Mutating a nanobody against a plant NPR protein

The target was the regulatory protein NPR central domain-containing protein from Aegilops tauschii subsp. strangulata, possibly one domain of it.

Target sequence: LAPCHTCELCKQLAGMVEKASIEDVMKVLMASRKQDLHQLWNTCSHLVAKSGLPPEVLAKHLPLDVVAKIDDLRLKSSMSRRS

Starting nanobody, numbered sequentially along its chain: QVQLQESGGGSVQPGGSLTLSCAASGYSIRRLAIGWFRQAPGKENEGVAAIGAGNGEATYADSVKGRFTISRDNAKDTVYLRMNSLKPEDTAIYYCASGVDPSLRPEDYDYWGQGTQVTVSS

The predicted pose of the binder on its target:
């Protein structure tokens, strides 16, 4: 059944992230989007955002729309603006 | 964001040995490739050794092959550069840096430590 396969994939991907290189975190980020795994997406996107990797480096590994989402995540933390 | 701090520098006579440490904080070093670089006065920043994330694959500049060994201890968030058979031309400030892939080119690295002095004098 499709839900059982999705649950098993999510468990495998989450296990991969625990000790993964930042490059592998970015691969899991892309897999989590494809499989609509929101918790894993959130975990991986924060790990990528916290790495501090500049957008030009991210663009070598991620589609530009994903890079923009990482930038938005970084902006939201700084956009607790007092305007 | 990762911060890197080098230690272990000092003065030795030619033929001596030193081990440098690169300690990471603020991000797990396991996720990052680490490179060692050196800069002598009046010279360009030179790649010495690099080690890949996770799997620990090592790369060396030709000038140090057989004399230097890079290794990592991910549980301690530390990368080491063991330097043997040191020569006066190895005198430099040594820096560690982190990035996505191991490389001997300084422009491929995003975060840099403060540096540690190594002096090899007769």
């Amino acid at each position: 059944l499709a839900p059982c396969h999705t649950c098993e994939l999510c468990k495998q991907l989450a296990g991969m992230v625990e000790k993964a290189s930042i490059e592998d975190v970015m691969k899991v980020l892309m897999a989590s989007r494809k499989q609509d795994l929101h918790q894993l997406w959130n975990t991986c996107s924060h790990l990528v955002a916290k790495s501090g990797l500049p957008p030009e480096v991210l663009a070598k590994h991620l589609p530009l729309d994903v890079v923009a989402k990482i930038d938005d995540l970084r902006l939201k933390s700084s956009m607790s603006r007092r305007s | 964001q990762v911060q890197l701090q080098e230690s272990g520098g000092g003065s030795v006579q030619p033929g001596g040995s030193l081990t440098l440490s690169c300690a990471a904080s603020g991000y797990s070093i396991r996720r990052l490739a680490i490179g060692w670089f050196r800069q002598a006065p009046g010279k360009e920043n030179e790649g010495v050794a690099a080690i890949g994330a996770g799997n620990g694959e090592a790369t060396y500049a030709d000038s140090v092959k057989g004399r230097f060994t890079i290794s990592r201890d991910n549980a301690k968030d530390t990368v080491y550069l063991r330097m043997n058979s040191l020569k006066p031309e190895d005198t430099a400030i040594y820096y560690c840096a982190s990035g996505v892939d191991p490389s001997l080119r300084p422009e491929d690295y995003d975060y840099w430590g403060q540096g540690t002095q190594v002096t090899v004098s007769s």

Nothing was measured in a laboratory; all structures and effects on binding were computed.

Round 1 changed the binder's arginine 30 to tyrosine, arginine 31 to phenylalanine, aspartate 101 to serine and tyrosine 111 to leucine. Predicted binding was weaker than for the starting design, which remained the reference, the best design so far. Binder Arg31 had hydrogen bonded to the backbone of target Val17 and Ala20, and binder Tyr111 to that of target Gly52. Phenylalanine and leucine side chains cannot form such bonds, a possible cause, although the variant could not be placed reliably on the target.

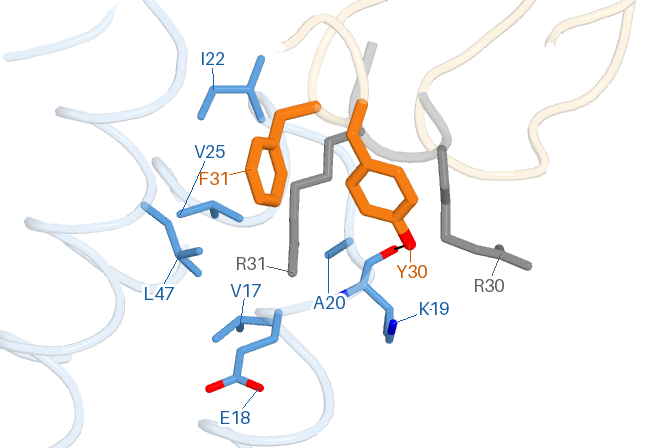
Arginine 31 to phenylalanine and arginine 30 to tyrosine near target Val17, Lys19 and Ala20, with old side chains gray, new ones orange and target residues blue. Here and below, any dashes link polar atoms that lie close in one sampled model; the text goes by what most predictions agree on, which may be fewer bonds.

Round 2 mutated aspartate 110 to serine in the binder's CDR3 loop. This was predicted to be beneficial and became the reference. The aspartate had rested against target Pro54, whereas the serine only grazed target Leu53, Pro54 and Val57. No new bond explained the gain, but a small neutral residue may cost less to desolvate than a carboxylate beside this nonpolar patch.

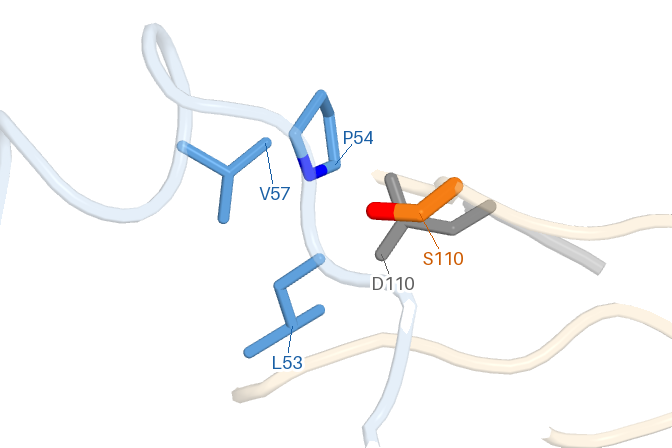
Aspartate 110 to serine beside target Leu53, Pro54 and Val57.

Round 3 combined leucine 32 to isoleucine, glycine 99 to lysine and aspartate 101 to tyrosine. The variant was far inferior by the score and was dropped. Binder Leu32 had brushed target Ile22, binder Asp101 had lain near the like-charged target Glu23, and binder Gly99 had no lasting partner. A lysine in place of glycine might have distorted CDR3, but no dependable model of the complex emerged.

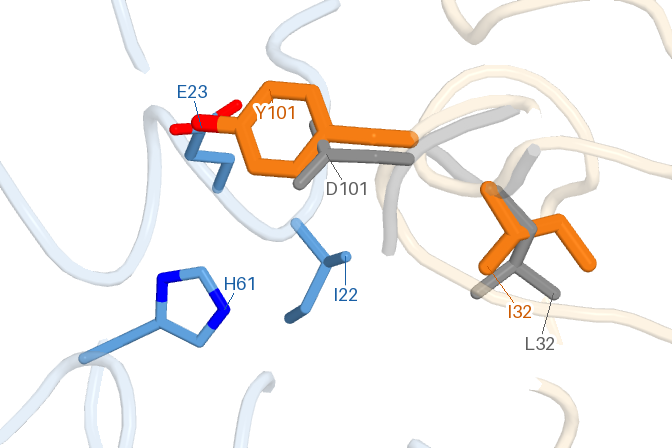
Aspartate 101 to tyrosine and leucine 32 to isoleucine, overlaid on the earlier pose near target Ile22, Glu23 and His61.

In round 4, arginine 30 went to lysine, glycine 99 to valine and serine 110 to lysine. Predicted binding was much weaker, so the reference stood. Binder Arg30 had leaned on target Lys19, and lysine preserved that pairing of positive charges. The new contacts were uncertain, but a long charged residue beside target Pro54 or a branched one replacing the glycine could have been costly.

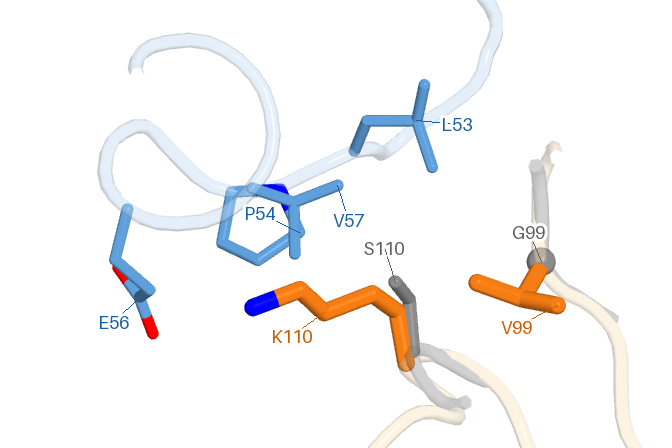
Serine 110 to lysine and glycine 99 to valine, overlaid on the earlier pose near target Leu53, Pro54 and Val57.

Round 5 tried tyrosine 27 to arginine, leucine 32 to glycine and valine 100 to alanine, a set predicted to be strongly deleterious and not kept. Binder Tyr27 had covered target Leu47, Lys50 and Ser51, while binder Val100 had met target Ile22, Glu23 and Leu53. Stripping hydrophobic surface from both CDR1 and CDR3 may explain why no convincing binding mode remained.

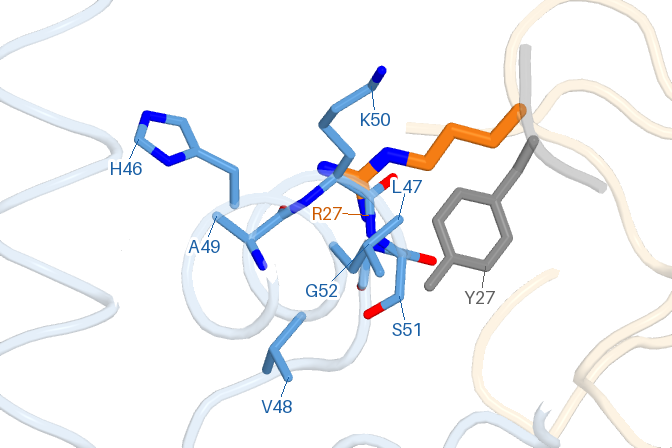
Tyrosine 27 to arginine, overlaid on the earlier pose beside target Leu47, Lys50 and Ser51.

Round 6 made one mutation, arginine 30 to glutamate. It was inferior by the score and was discarded. Reversing the charge beside target Lys19 might have been expected to turn repulsion into attraction, yet the variant had no trustworthy placement. The contacts did not explain this result, though the neighboring target Glu18 could have opposed an acid.

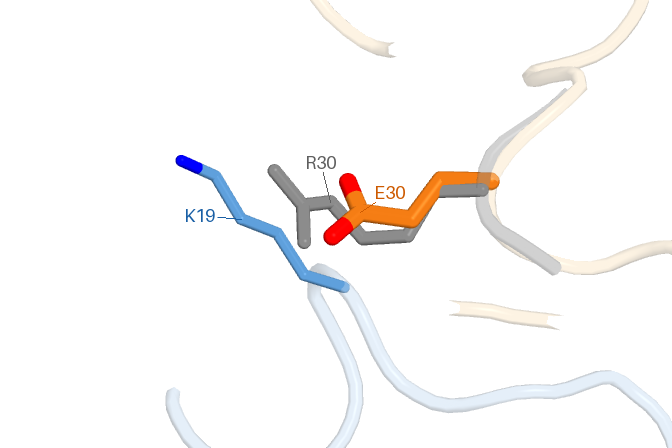
Arginine 30 to glutamate beside target Lys19.

Round 7 changed arginine 31 to phenylalanine, alanine 33 to asparagine and aspartate 101 to proline. The variant was predicted to bind much more weakly, and the reference held. Binder Arg31 had hydrogen bonded to the backbone of target Val17, Glu18 and Ala20, while binder Ala33 had made no consistent contact. Losing a donor or constraining CDR3 with proline could have hurt, but the new geometry was unresolved.

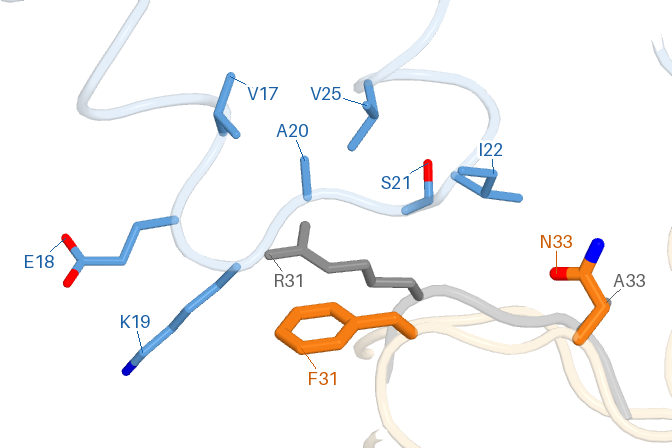
Arginine 31 to phenylalanine and alanine 33 to asparagine, overlaid on the earlier pose near target Val17, Ala20 and Ile22.

Round 8 brought leucine 32 to valine, valine 100 to leucine and aspartate 101 to tyrosine. By the score it was far inferior, and it was set aside. Binder Leu32 and Val100 had both bordered target Ile22. Their replacements stayed hydrophobic, so shape may have mattered, but without a reliable pose the bulky tyrosine was an equally plausible cause.

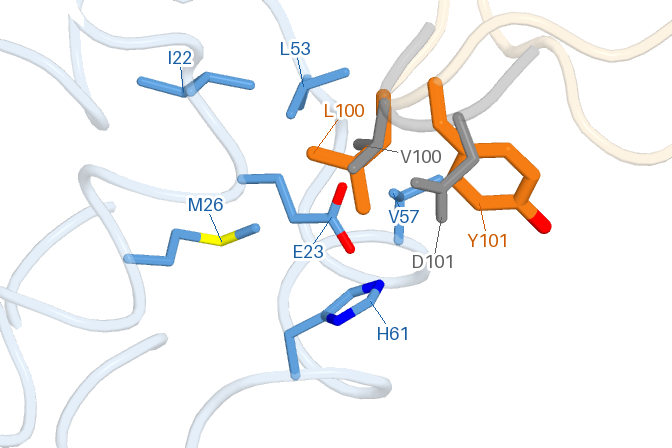
Valine 100 to leucine and aspartate 101 to tyrosine near target Ile22, Glu23 and Leu53.

Round 9 mutated tyrosine 27 to lysine. Predicted binding weakened, leaving the reference unchanged. The tyrosine had hydrogen bonded to the backbone of target Leu47 and lain across target Lys50 and Ser51; the lysine's contacts could not be established. A flexible cation probably substituted poorly for a flat ring, especially beside another lysine.

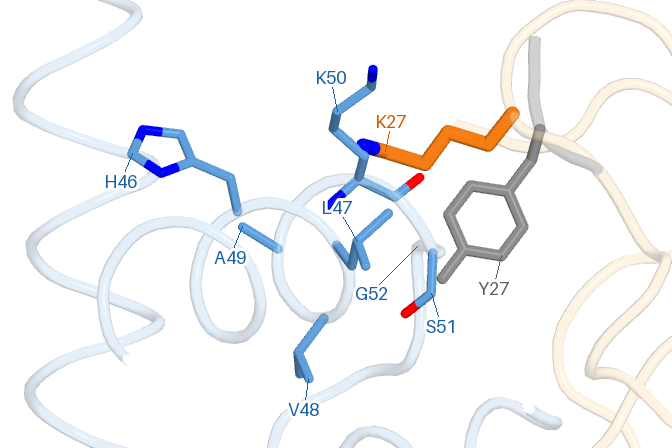
Tyrosine 27 to lysine, overlaid on the earlier pose beside target Leu47, Lys50 and Ser51.

Round 10 paired serine 28 to isoleucine with arginine 31 to asparagine. This design was predicted to bind more tightly and became the reference. Binder Ser28 had lacked a steady partner, but Ile28 lay against target Lys50 and formed a hydrogen bond with it, backbone to backbone. Binder Asn31 kept the bonds to the backbone of target Val17, Glu18, Ala20 and Ile22, while giving up packing against target Ser21 and Leu47.

Nearby, binder Tyr27 left target Leu47 and Lys50 for Gly52, and binder Leu32 settled against target Ile22 and Ser51. A shorter polar residue at position 31 may have let CDR1 reseat, although neither mutation was tested alone.

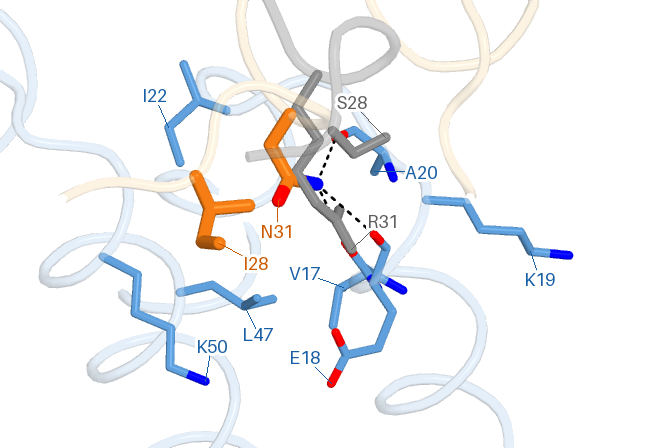
Arginine 31 to asparagine and serine 28 to isoleucine near target Val17, Ala20, Ile22 and Lys50.

Round 11 changed arginine 30 to leucine and tyrosine 111 to arginine. The pair was predicted to be highly deleterious and was rejected. Binder Arg30 had only skimmed target Glu18, whereas binder Tyr111 had bonded to the backbone of target Gly52 and rested against Gly52 and Pro54. A charge may have suited that uncharged loop poorly, though the variant's placement was too uncertain to tell.

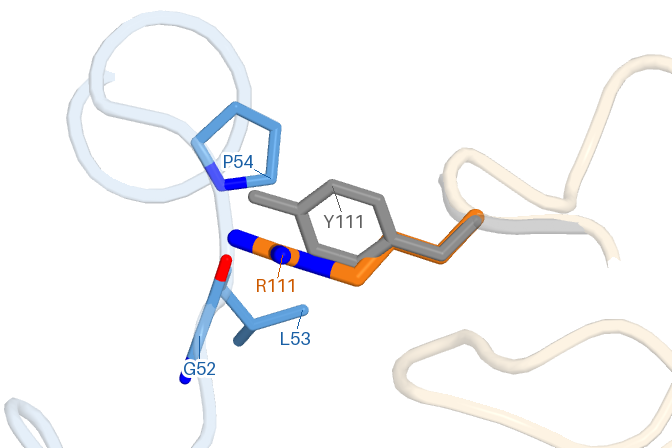
Tyrosine 111 to arginine, overlaid on the earlier pose beside target Gly52, Leu53 and Pro54.

Round 12 took isoleucine 28 back to serine, asparagine 31 to histidine and tyrosine 111 to threonine. The result was superior by the score and was carried forward. Binder His31 retained hydrogen bonds to the backbone of target Ala20 and Ile22, lost those to Val17 and Glu18, and fitted against target Glu18, Ile22 and Leu47. Its ring offers both hydrogen bonding and a packing surface, which may suit this partly hydrophobic site.

Binder position 28 lost its hold on target Lys50, whose backbone bonded to binder Val2 instead, and binder Tyr27 regained target Leu47. Binder Thr111 made only glancing contact with target Ser51 and Gly52, so the hydrogen bond from Tyr111 was dispensable in this combination.

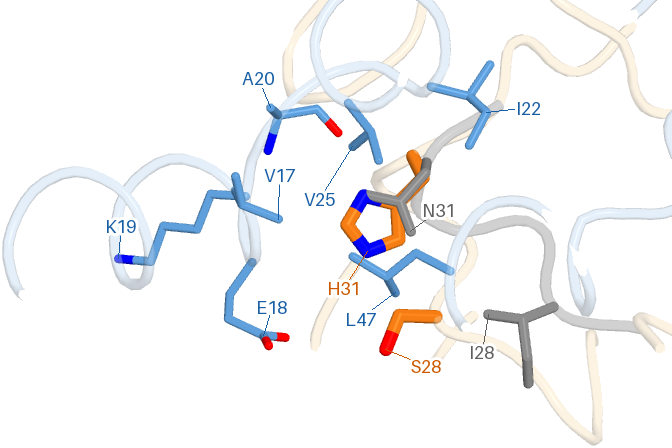
Asparagine 31 to histidine and isoleucine 28 to serine near target Glu18, Ala20, Ile22 and Leu47.

Round 13 combined tyrosine 27 to phenylalanine, asparagine 55 to glycine, aspartate 101 to isoleucine and proline 102 to serine. Predicted binding was stronger, and all four entered the reference. Binder Phe27 lay on target Ser51 and Gly52, without the tyrosine's bond to target Leu47. Binder Ile101 lightly touched target Glu23, no longer setting one acid against another. Binder positions 55 and 102 had no stable contacts before or after.

Elsewhere, binder Ser28 took over the backbone bond to target Lys50 from binder Val2, binder His31 reached target Val25, and binder Arg30 left target Lys19 for a salt bridge with target Glu18. Better charge matching plausibly helped, but no single mutation could be credited.

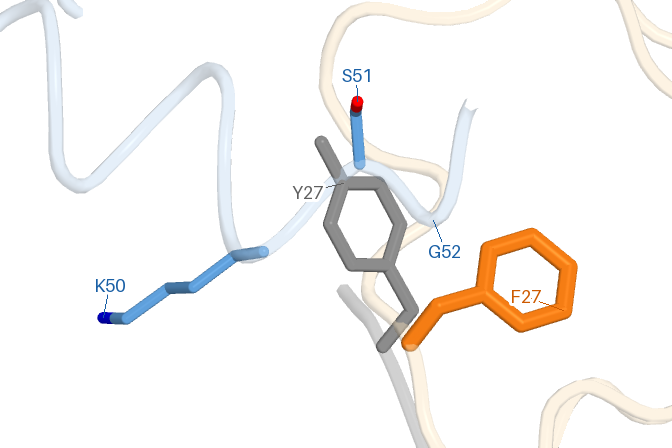
Tyrosine 27 to phenylalanine beside target Lys50, Ser51 and Gly52, with the old binder overlaid on the new pose.

Round 14 mutated isoleucine 34 to leucine, which was predicted to be about neutral and was not adopted. Neither side chain engaged the target consistently. The salt bridge from binder Arg30 to target Glu18 disappeared, suggesting that it contributed little.

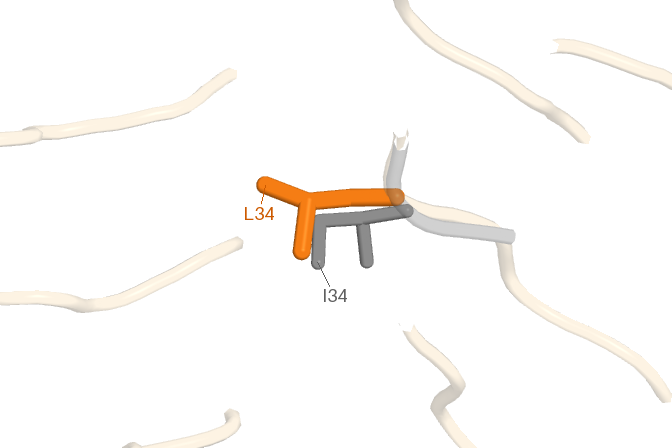
Isoleucine 34 to leucine, with no target residue near enough to draw.

Round 15 changed phenylalanine 27 to serine, serine 28 to glutamine, arginine 30 to lysine and glycine 54 to glutamate. This variant was predicted to bind far more weakly and was dropped. Binder Phe27 and Ser28 had held target Lys50 through Gly52, binder Arg30 had paired with target Glu18, and binder Gly54 had just reached target Lys19. No secure pose emerged, but loss of the ring was a reasonable suspect, since every variant without an aromatic residue at position 27 had fared worse.

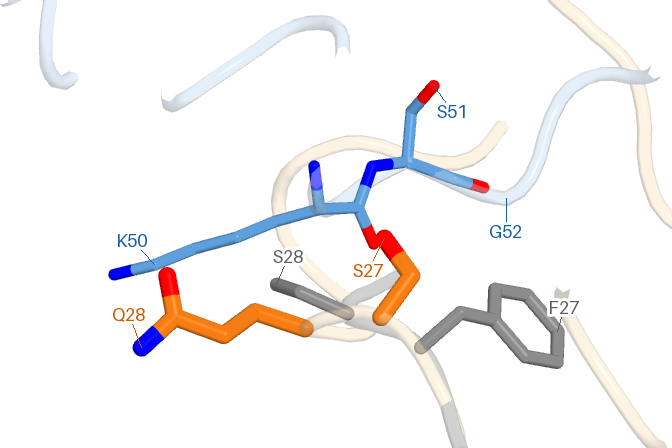
Phenylalanine 27 to serine and serine 28 to glutamine, overlaid on the earlier pose beside target Lys50, Ser51 and Gly52.

Round 16 tried histidine 31 to phenylalanine with leucine 32 to phenylalanine. It was far inferior by the score, and the reference remained. Binder His31 had bonded to the backbone of target Ala20, and binder Leu32 had nestled among target Ile22, Ser51 and Leu53. The new contacts were unclear; two larger rings may have crowded the site while removing a hydrogen bond donor.

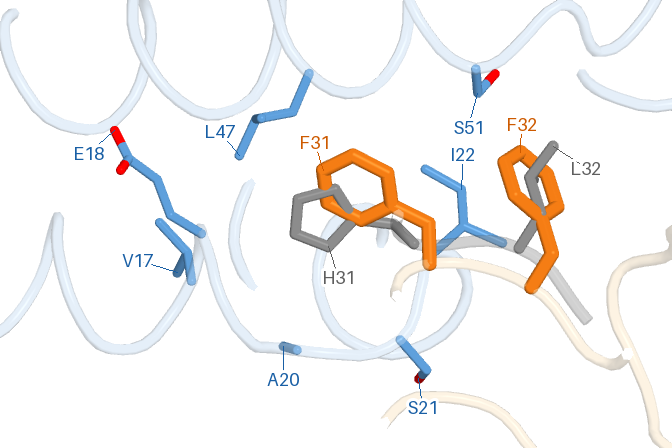
Histidine 31 and leucine 32 each to phenylalanine near target Ala20, Ile22, Leu47 and Ser51.

Round 17 paired leucine 32 to aspartate with serine 110 to leucine. Predicted binding was much weaker, and neither was kept. Binder Leu32 had faced the hydrophobic target Ile22 and Leu53, where burying a carboxylate would probably be expensive. Binder Ser110 had sat against target Pro54, perhaps with little room for leucine. The complex could not be modelled with confidence, and either change might have been responsible.

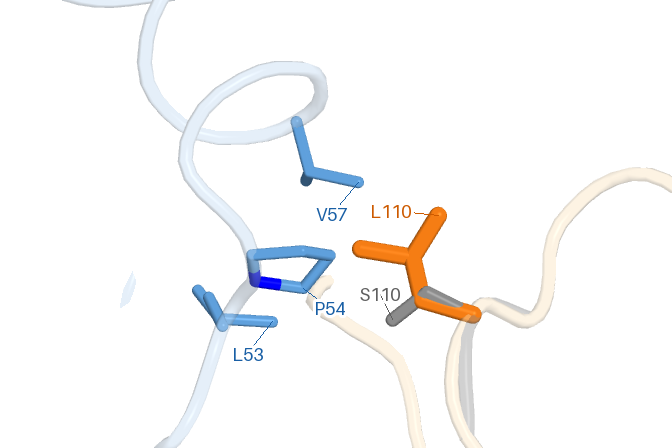
Serine 110 to leucine, overlaid on the earlier pose beside target Leu53, Pro54 and Val57.

The best design overall came from round 13. It was far superior to the start by the score and had a confidently predicted interface. It differed from the start at binder Phe27, His31, Gly55, Ile101, Ser102, Ser110 and Thr111.

Final sequence: QVQLQESGGGSVQPGGSLTLSCAASGFSIRHLAIGWFRQAPGKENEGVAAIGAGGGEATYADSVKGRFTISRDNAKDTVYLRMNSLKPEDTAIYYCASGVISSLRPEDYSTWGQGTQVTVSS

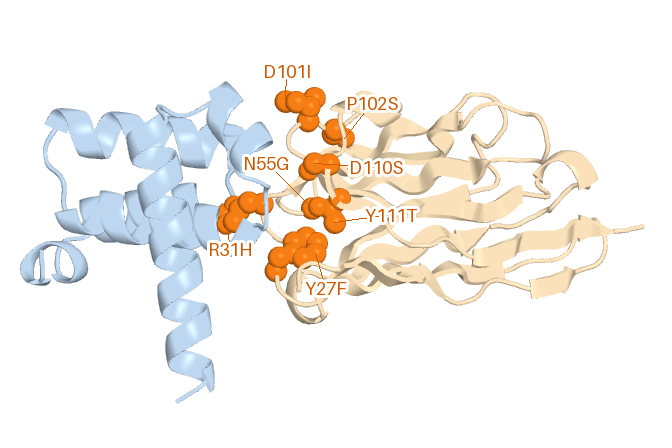
The final complex, with the target pale blue, the binder pale orange and side chains that differ from the start as orange spheres.

The predictions favored an interface carried mainly by CDR1. Binder position 31 did best with a side chain able to hydrogen bond to the target backbone around Ala20 while packing against target Ile22, with histidine in the best design. Binder position 27 favored an aromatic ring over target Ser51 and Gly52, and position 28 could bond to target Lys50 through its backbone as either serine or isoleucine. Binder Leu32 and Val100 supplied aliphatic packing around target Ile22 and Leu53. At the edges, the predictions favored keeping binder Arg30, a small neutral residue at binder position 110 beside target Pro54 and, less certainly, isoleucine at binder position 101 near target Glu23.

The clearest choices to avoid, each isolated by a single mutation, were lysine at binder position 27, glutamate at 30 and aspartate at 110. On the looser evidence of combined mutations, the predictions also disfavored phenylalanine at 31, large side chains at 110, and replacement of binder Leu32, Gly99 or Val100.